Side-chain changes in a nanobody against a viral DNA methyltransferase

The target is a viral DNA (cytosine-5-)-methyltransferase, possibly a single domain of it: MKILDLYSGLGGASEAFVEAGHDVVRIDNNPALCDVPHTRIADSSFAYNFIAHEKFDLIWASPPCLEFSNGFHAPKPTAVREGRDFTPDINDLTKAMNIIAWLEPKYWIIENVVGAIKDFEPYLGEPNQIIGSFVLWGKFPQLIVPRDWVHTKTSQDPGSNDPLRSNKRAKIPIEISTATMKAISTPTLGDYL

The starting nanobody, numbered sequentially along its chain, is: QVQLQESGGGLVQAGGSLRLTCALSERPIGIFALGWFRQPPGKEREFVASLSLVYGTTHYTDSVKGRFTISRDNAENTLYLQMNSLKTEDTAVYYCAASFKAIATTPEEYDYWGQGTQVTVSS

Modelled complex:
Amino acid sequence: MKILDLYSGLGGASEAFVEAGHDVVRIDNNPALCDVPHTRIADSSFAYNFIAHEKFDLIWASPPCLEFSNGFHAPKPTAVREGRDFTPDINDLTKAMNIIAWLEPKYWIIENVVGAIKDFEPYLGEPNQIIGSFVLWGKFPQLIVPRDWVHTKTSQDPGSNDPLRSNKRAKIPIEISTATMKAISTPTLGDYL
Amino acid sequence: QVQLQESGGGLVQAGGSLRLTCALSERPIGIFALGWFRQPPGKEREFVASLSLVYGTTHYTDSVKGRFTISRDNAENTLYLQMNSLKTEDTAVYYCAASFKAIATTPEEYDYWGQGTQVTVSS
Repeated sequence: MKILDLYSGLGGASEAFVEAGHDVVRIDNNPALCDVPHTRIADSSFAYNFIAHEKFDLIWASPPCLEFSNGFHAPKPTAVREGRDFTPDINDLTKAMNIIAWLEPKYWIIENVVGAIKDFEPYLGEPNQIIGSFVLWGKFPQLIVPRDWVHTKTSQDPGSNDPLRSNKRAKIPIEISTATMKAISTPTLGDYL
Repeated sequence: QVQLQESGGGLVQAGGSLRLTCALSERPIGIFALGWFRQPPGKEREFVASLSLVYGTTHYTDSVKGRFTISRDNAENTLYLQMNSLKTEDTAVYYCAASFKAIATTPEEYDYWGQGTQVTVSS
């Protein structure tokens, strides 16, 4: 299979596909990710220019979640405490949607945090599936994770100067990547008809 | 800004077929649904069909299900409405429209509109 991972970060969403030997293209604009395998450092508008003629079985996109987060130190709750208006920038979502609309993949997933639901719903409608703190919109078979599975976030110091801190906190767990690979590799009822 | 131009309307006998075409002036950046609406004589504009450019799903008003098919050609920036088994009740001005929403089935959810093309179904 051929997989496009937009806003790929540390590559969590596509890691099961890499381990299984699939063709994976990872795109992120953070230069600190240059050593993550299969990663091209690019803005999403540049990604348009070099993937335009490629056919993908899956497009995964995890737009940056910071402006949608309900975390105490995130911009939205901070603006509320300071009595300021805050309107999240939706451009990374619409860039992913444009790529999906243009490339017409067989499957696609846009992932974000629970705090993004109200901001994404005007564009995408209701979420298709919620797995713990991971909210999923898209065209995909329901993902199956172990019943007792609980995601444990990597502990990160909020005051850290680590340039990858946000990427480490936002990394998609291998169990979700594996569930995605199994779901899209399994024939649907429509595939037999 | 994207501009929409309908064509393919005309006079047809009941039971006949027409294919409406909507040409988009450019690739639909920031447009996530396309739709067809119609305005029958003396009535308000009503929903006919929609296509999500992101989900790939289609929706139809009940009176056209099984008779009308919405589709697009991404390479040609073109939306189609194939209308089969036409009835005199299908007589209307047909409009194509585009939306910033991935799923949109009401006129208020659509942001850009074409000029319309007349379809007349004679008995």

All structures and outcomes here are computed predictions, and none has been tested by experiment.

Step 1 changes the binder's glycine 56 to arginine, at a CDR2 position with no stable target contact. Should this be considered a gain-of-binding variant?

Result: Yes, it is predicted to gain binding and is carried forward. Arg56 lies against the target's Glu104 and forms a salt bridge with it. The binder's Arg72 loses its own bridge to Glu104, and Arg72 and Asn74 lose hydrogen bonds to the target's backbone. A long, positive side chain beside this acidic loop residue apparently outweighs those losses.

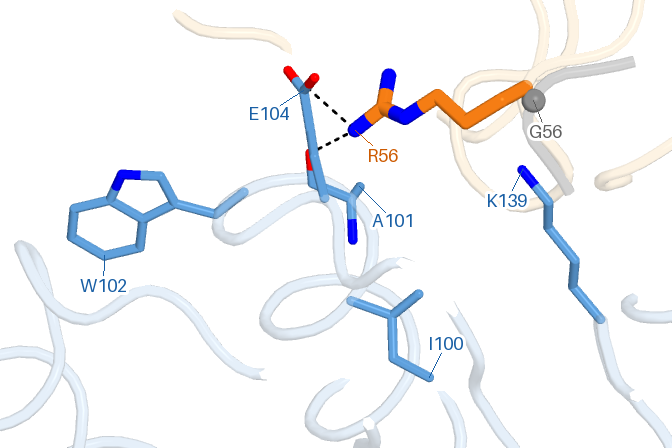
Glycine 56 to arginine near the target's Glu104 and Lys139, with the old residue gray, the new one orange and target residues blue. Dashes in these pictures mark polar contacts in a single prediction; a bond that most other predictions lack is treated as absent in the text.

Step 2 changes phenylalanine 32 to threonine, tyrosine 55 to aspartate and phenylalanine 100 to glutamine. On the target, CDR1's Phe32 covers Thr94, Met97 and Asn98; CDR2's Tyr55 rests on Trp108 and Gly138 and hydrogen-bonds to Leu124's backbone; CDR3's Phe100 grazes Tyr123. Is this variant predicted to be the better binder?

Result: No, it is predicted to be far worse than the best design so far, with no reliable placement on the target. Losing three aromatic rings may remove too much packing, but the changes cannot be judged separately.

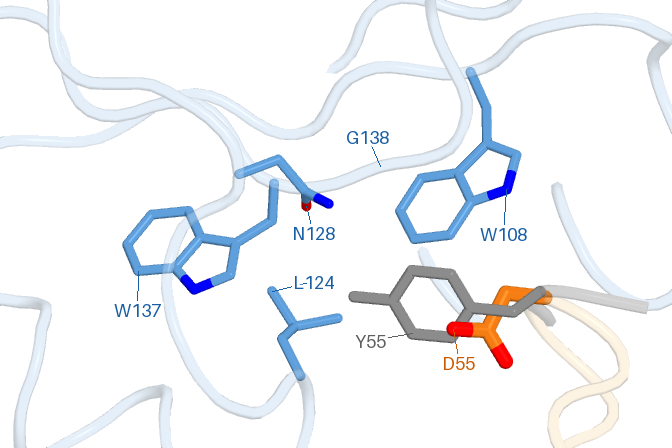
Tyrosine 55 to aspartate, with the target's Trp108, Leu124 and Gly138.

Step 3 changes only phenylalanine 32 to alanine, removing the ring that covers the target's helical Thr94, Met97 and Asn98. What is the likely effect?

Result: A large predicted loss in binding. Ala32 only brushes Met97, so a methyl group seems too small to cover this face of the helix.

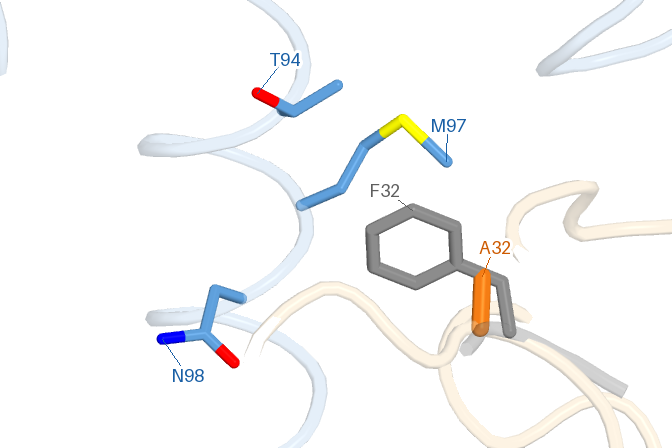
Phenylalanine 32 to alanine, with the target's Thr94, Met97 and Asn98.

Step 4 changes leucine 53 to asparagine. This CDR2 leucine makes only light contact with the target's Ala101. Should a gain in binding be expected?

Result: No, predicted binding falls sharply, and no dependable complex emerges. So slight a contact does not explain this; the leucine may instead support the binder's own loops.

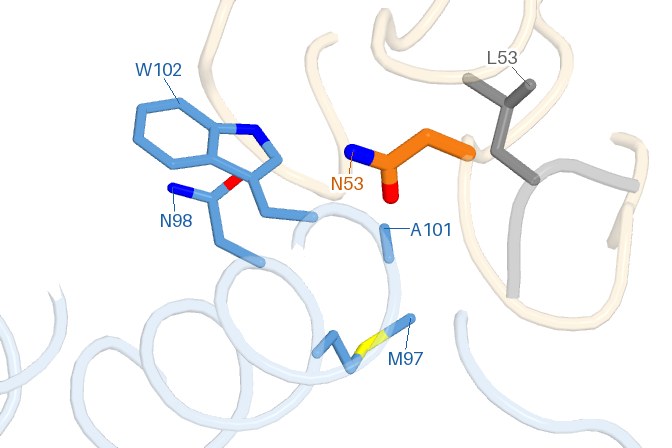
Leucine 53 to asparagine, with the target's Met97, Asn98 and Ala101.

Step 5 changes tyrosine 55 to lysine, replacing the ring that rests on the target's Trp108 and Gly138 and the hydroxyl available to Leu124's backbone. Is the lysine variant predicted to bind better?

Result: No, it is predicted to be far worse. Lys55 lies against Trp108 and Leu124 and keeps the hydrogen bond, but the Gly138 contact goes, as does the bond from the binder's Asn74 to the target's Glu104. A flexible, charged chain is probably a poor substitute for a flat ring on this largely nonpolar patch.

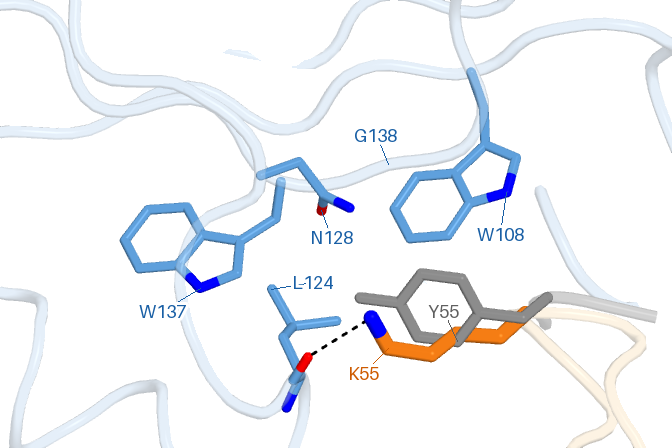
Tyrosine 55 to lysine, with the target's Trp108, Leu124 and Gly138.

Step 6 changes arginine 27 to serine, valine 54 to threonine and tyrosine 55 to arginine. CDR1's Arg27 skims the target's Trp102. CDR2's Val54 nestles against the target's Met97, Ile100 and Trp108, bonding to the last through its backbone, while Tyr55 also rests on Trp108. What is the likely effect?

Result: A large predicted loss, with no trustworthy pose. Adding polarity and charge beside Trp108 is a plausible cause, though no change is isolated.

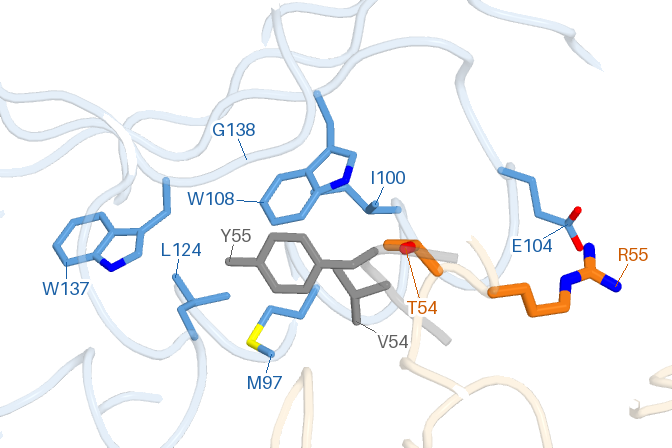
Tyrosine 55 to arginine and valine 54 to threonine, laid onto the earlier design's pose near the target's Met97, Ile100 and Trp108.

Step 7 changes glycine 30 to serine, leucine 53 to proline and valine 54 to isoleucine. The backbone of CDR1's Gly30 hydrogen-bonds to the target's Asn98, Leu53 grazes its Ala101, and Val54 meets its Met97, Ile100 and Trp108. Should this count as a gain-of-binding variant?

Result: No, it is predicted to lose heavily and finds no convincing position. Replacing Leu53 is a suspect, given step 4, but the other changes may contribute.

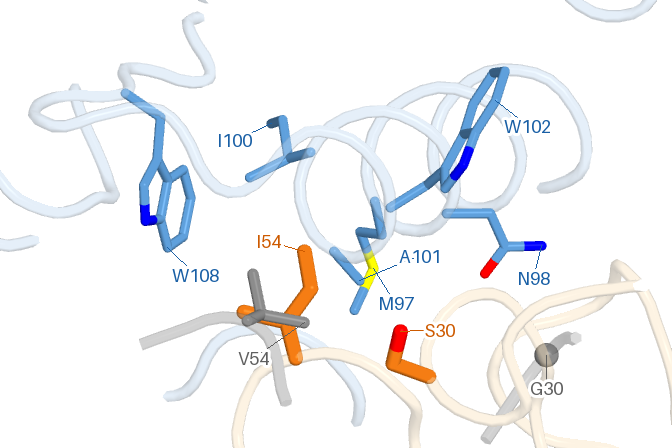
Valine 54 to isoleucine and glycine 30 to serine, with the target's Met97, Asn98 and Trp108.

Step 8 changes phenylalanine 32 to valine, again where the ring spans the target's Thr94, Met97 and Asn98. Is this predicted to be the better binder?

Result: No, it is predicted to be worse, though less severely than alanine. Val32 retains packing only with Met97, while the binder's Lys101 gains contact with the target's Tyr123. Valine appears to supply part of the nonpolar surface needed, without the ring's reach.

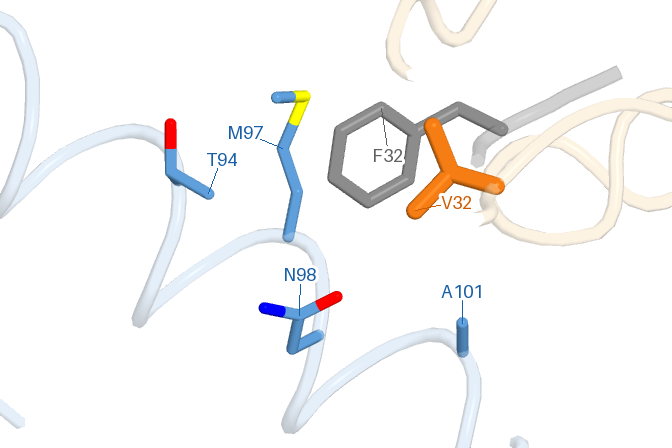
Phenylalanine 32 to valine, with the target's Thr94, Met97 and Asn98.

Step 9 changes leucine 53 to tryptophan, at the position that brushes the target's Ala101. What is the likely effect?

Result: A large predicted loss in binding. Trp53 still only brushes Ala101, and the binder's Arg72 regains its salt bridge to the target's Glu104. These contacts do not explain the drop. Since asparagine also fares badly, both leucine's size and its nonpolar character may matter to the loop.

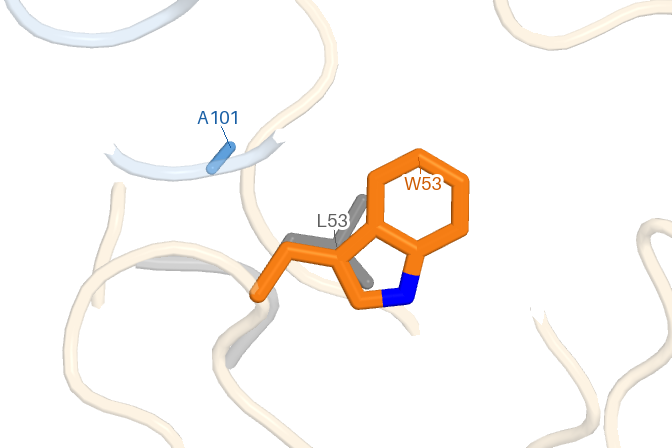
Leucine 53 to tryptophan, with the target's Ala101.

Step 10 changes phenylalanine 32 to lysine, tyrosine 55 to isoleucine and arginine 56 to proline. The old residues respectively cover the target's helix around Met97, rest on its Trp108 and pair with its Glu104. Should a gain in binding be expected?

Result: No, a large loss is predicted, and the binder cannot be placed reliably. Two rings and a salt bridge go together, so the blame cannot be divided.

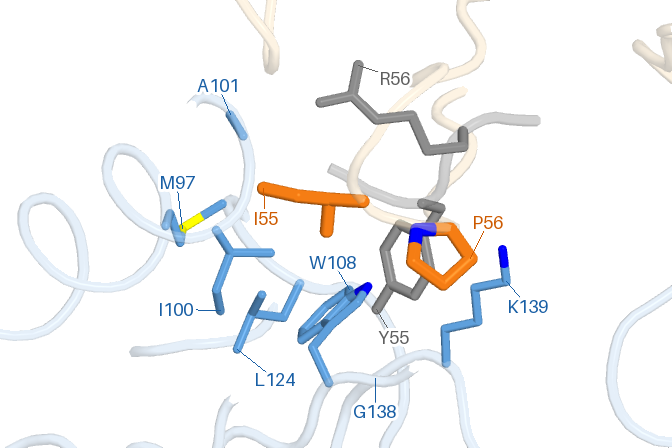
Tyrosine 55 to isoleucine and arginine 56 to proline, with the target's Trp108, Leu124 and Lys139.

Step 11 changes lysine 101 to arginine. This CDR3 lysine leans on the target's Pro122 and hydrogen-bonds to its backbone. Is the arginine variant predicted to be the better binder?

Result: Yes, it is predicted to be better and joins Arg56 in the best design so far. Arg101 makes the same contacts, so the reason is uncertain. Its longer reach and extra hydrogen-bond donors may suit this helix, which also carries the acidic Glu121.

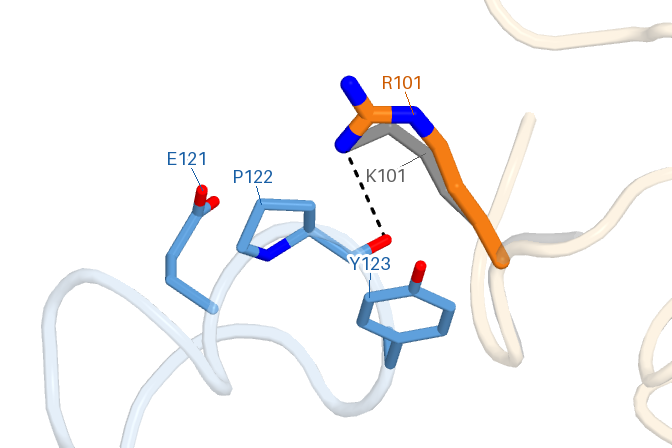
Lysine 101 to arginine, with the target's Glu121, Pro122 and Tyr123.

Step 12 changes glycine 30 to asparagine, phenylalanine 100 to serine and isoleucine 103 to threonine. Gly30 bonds through its backbone to the target's Asn98, while CDR3's Phe100 and Ile103 only graze the target's Tyr123 and Leu124, respectively. What is the likely effect?

Result: A predicted gain in binding, and all three changes are kept. Asn30 retains the backbone bond and adds a side-chain hydrogen bond to Asn98. Ser100 skims Pro122 and Tyr123, and Thr103 makes no lasting contact. The binder's Arg27 now packs against and hydrogen-bonds to the target's Tyr48, and its Pro28 backbone bonds to the target's Trp102. A better-seated CDR1 may explain the gain, but no single change can be credited.

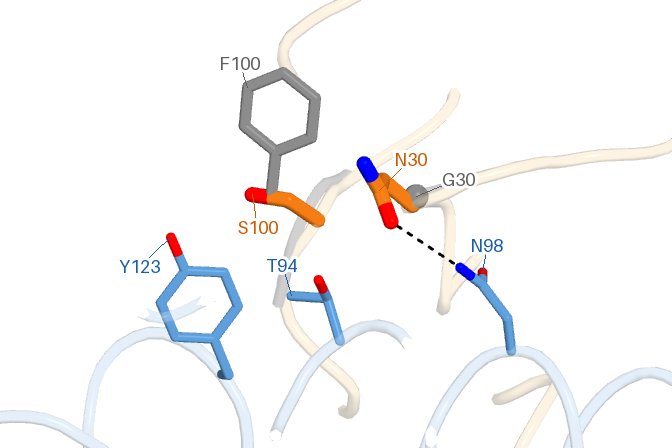
Glycine 30 to asparagine and phenylalanine 100 to serine, with the target's Thr94, Asn98 and Tyr123.

Step 13 changes isoleucine 29 to tryptophan, phenylalanine 32 to leucine and serine 100 to tryptophan. On the target, CDR1's Ile29 lightly meets Asn98 and Trp102, Phe32 covers Thr94, Met97 and Asn98, and Ser100 skims Pro122 and Tyr123. Should this be considered a gain-of-binding variant?

Result: No, predicted binding is far worse, with no credible complex. Crowding by the tryptophans or loss of the Phe32 ring could be responsible.

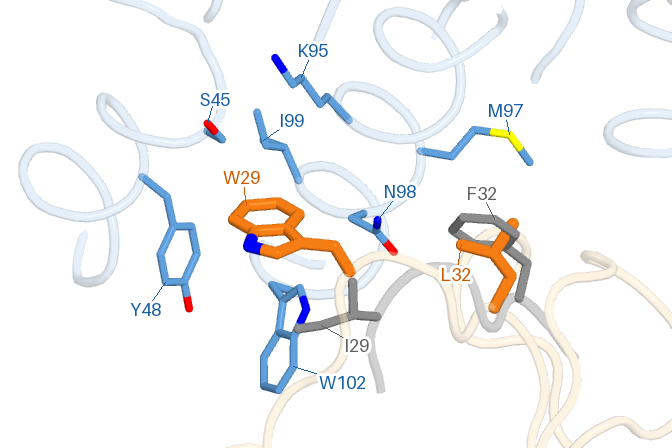
Isoleucine 29 to tryptophan and phenylalanine 32 to leucine, with the target's Met97, Asn98 and Trp102.

Step 14 changes arginine 27 to tryptophan, phenylalanine 32 to glutamate and arginine 101 to tyrosine. Arg27 engages the target's Tyr48 and Trp102, and Phe32 its helix around Met97. Arg101 holds the target's Pro122 and now also forms a salt bridge with Glu121. Is this variant predicted to bind better?

Result: No, it is predicted to be far worse and has no reliable pose. It removes a salt bridge and puts a charge beside nonpolar Met97, either of which might be costly.

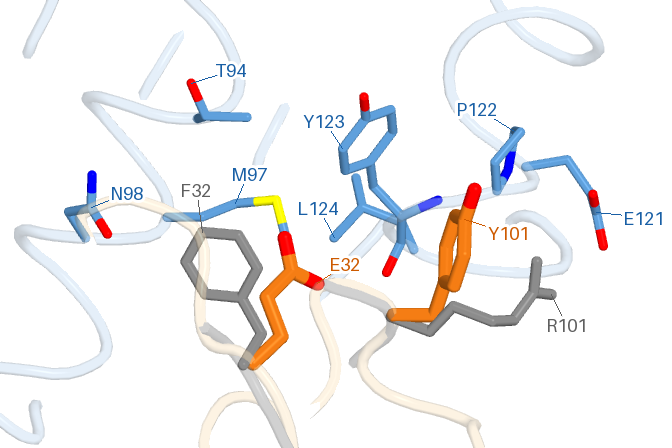
Phenylalanine 32 to glutamate and arginine 101 to tyrosine, laid onto the earlier design's pose near the target's Met97, Glu121 and Pro122.

Step 15 changes valine 54 to proline. The valine sits against the target's Met97, Ile100, Ala101 and Trp108, with a backbone hydrogen bond to Trp108. What is the likely effect?

Result: No real change in predicted binding, so valine stays. Pro54 keeps only the packing and backbone bond with Trp108, and the binder's Arg101 shifts its hydrogen bond from the target's Pro122 backbone to that of Glu121. The Trp108 contacts may be what matters most here, or proline's rigidity may offset the lost packing.

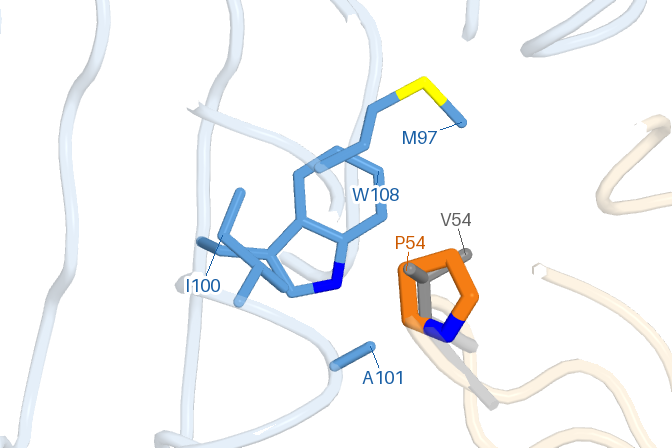
Valine 54 to proline, with the target's Met97, Ile100, Ala101 and Trp108.

Step 16 changes arginine 27 to threonine, leucine 53 to lysine and serine 100 to alanine. On the target, Arg27 engages Tyr48 and Trp102, Leu53 grazes Ala101, and Ser100 skims Pro122 and Tyr123. Should a gain in binding be expected?

Result: No, a large loss is predicted, with no dependable placement. This fits the sensitivity of position 53, although shortening Arg27 could also matter.

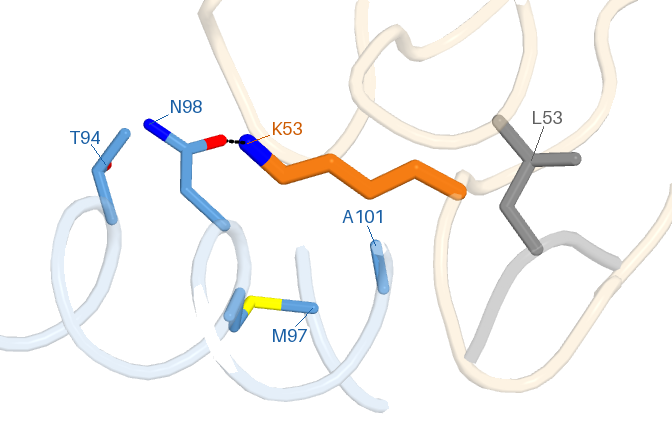
Leucine 53 to lysine, with the target's Met97, Asn98 and Ala101.

The best design overall comes from step 12 and carries Asn30, Arg56, Ser100, Arg101 and Thr103. It is predicted to bind far better than the start, with a confidently modelled interface.

Its sequence is: QVQLQESGGGLVQAGGSLRLTCALSERPINIFALGWFRQPPGKEREFVASLSLVYRTTHYTDSVKGRFTISRDNAENTLYLQMNSLKTEDTAVYYCAASSRATATTPEEYDYWGQGTQVTVSS

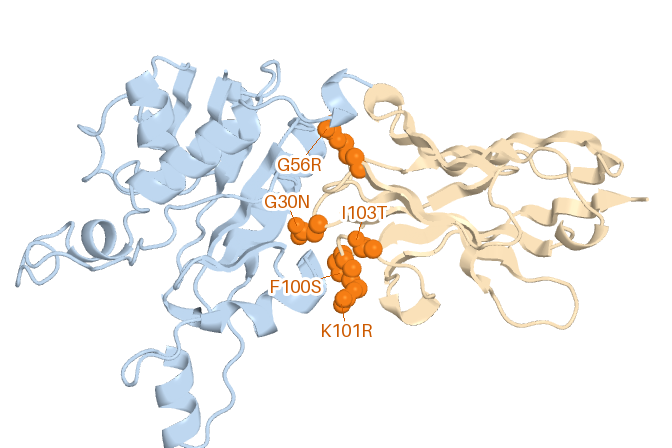
The final complex, with the target pale blue, the binder pale orange and side chains that differ from the start as orange spheres.

What does this target want from a binder? The predictions favor a nonpolar center: Phe32 across the target's Thr94, Met97 and Asn98, and Tyr55 on its Trp108. Between them, position 54 suits a compact nonpolar residue, valine or proline, whose backbone bonds to Trp108. Leu53 is best retained despite its slight contact.

Around that center, the predictions favor long hydrogen-bond donors. Arg101 pairs with the target's Glu121, and Arg27 reaches its Tyr48 and Trp102. Arg56 ends up bonding to the backbone of the target's Glu104 and Pro105 in place of its earlier salt bridge, though it lies near the like-charged Lys139. Asn30 bonds to the target's Asn98, and small polar residues are tolerated at 100 and 103, all three tested only together. The backbones of the binder's Pro28 and Ala102 add bonds to the target's Trp102 and Tyr123, respectively.

The changes to avoid, by these predictions, are shrinking Phe32, trading Tyr55 for a charged chain, and making Leu53 polar or bulkier.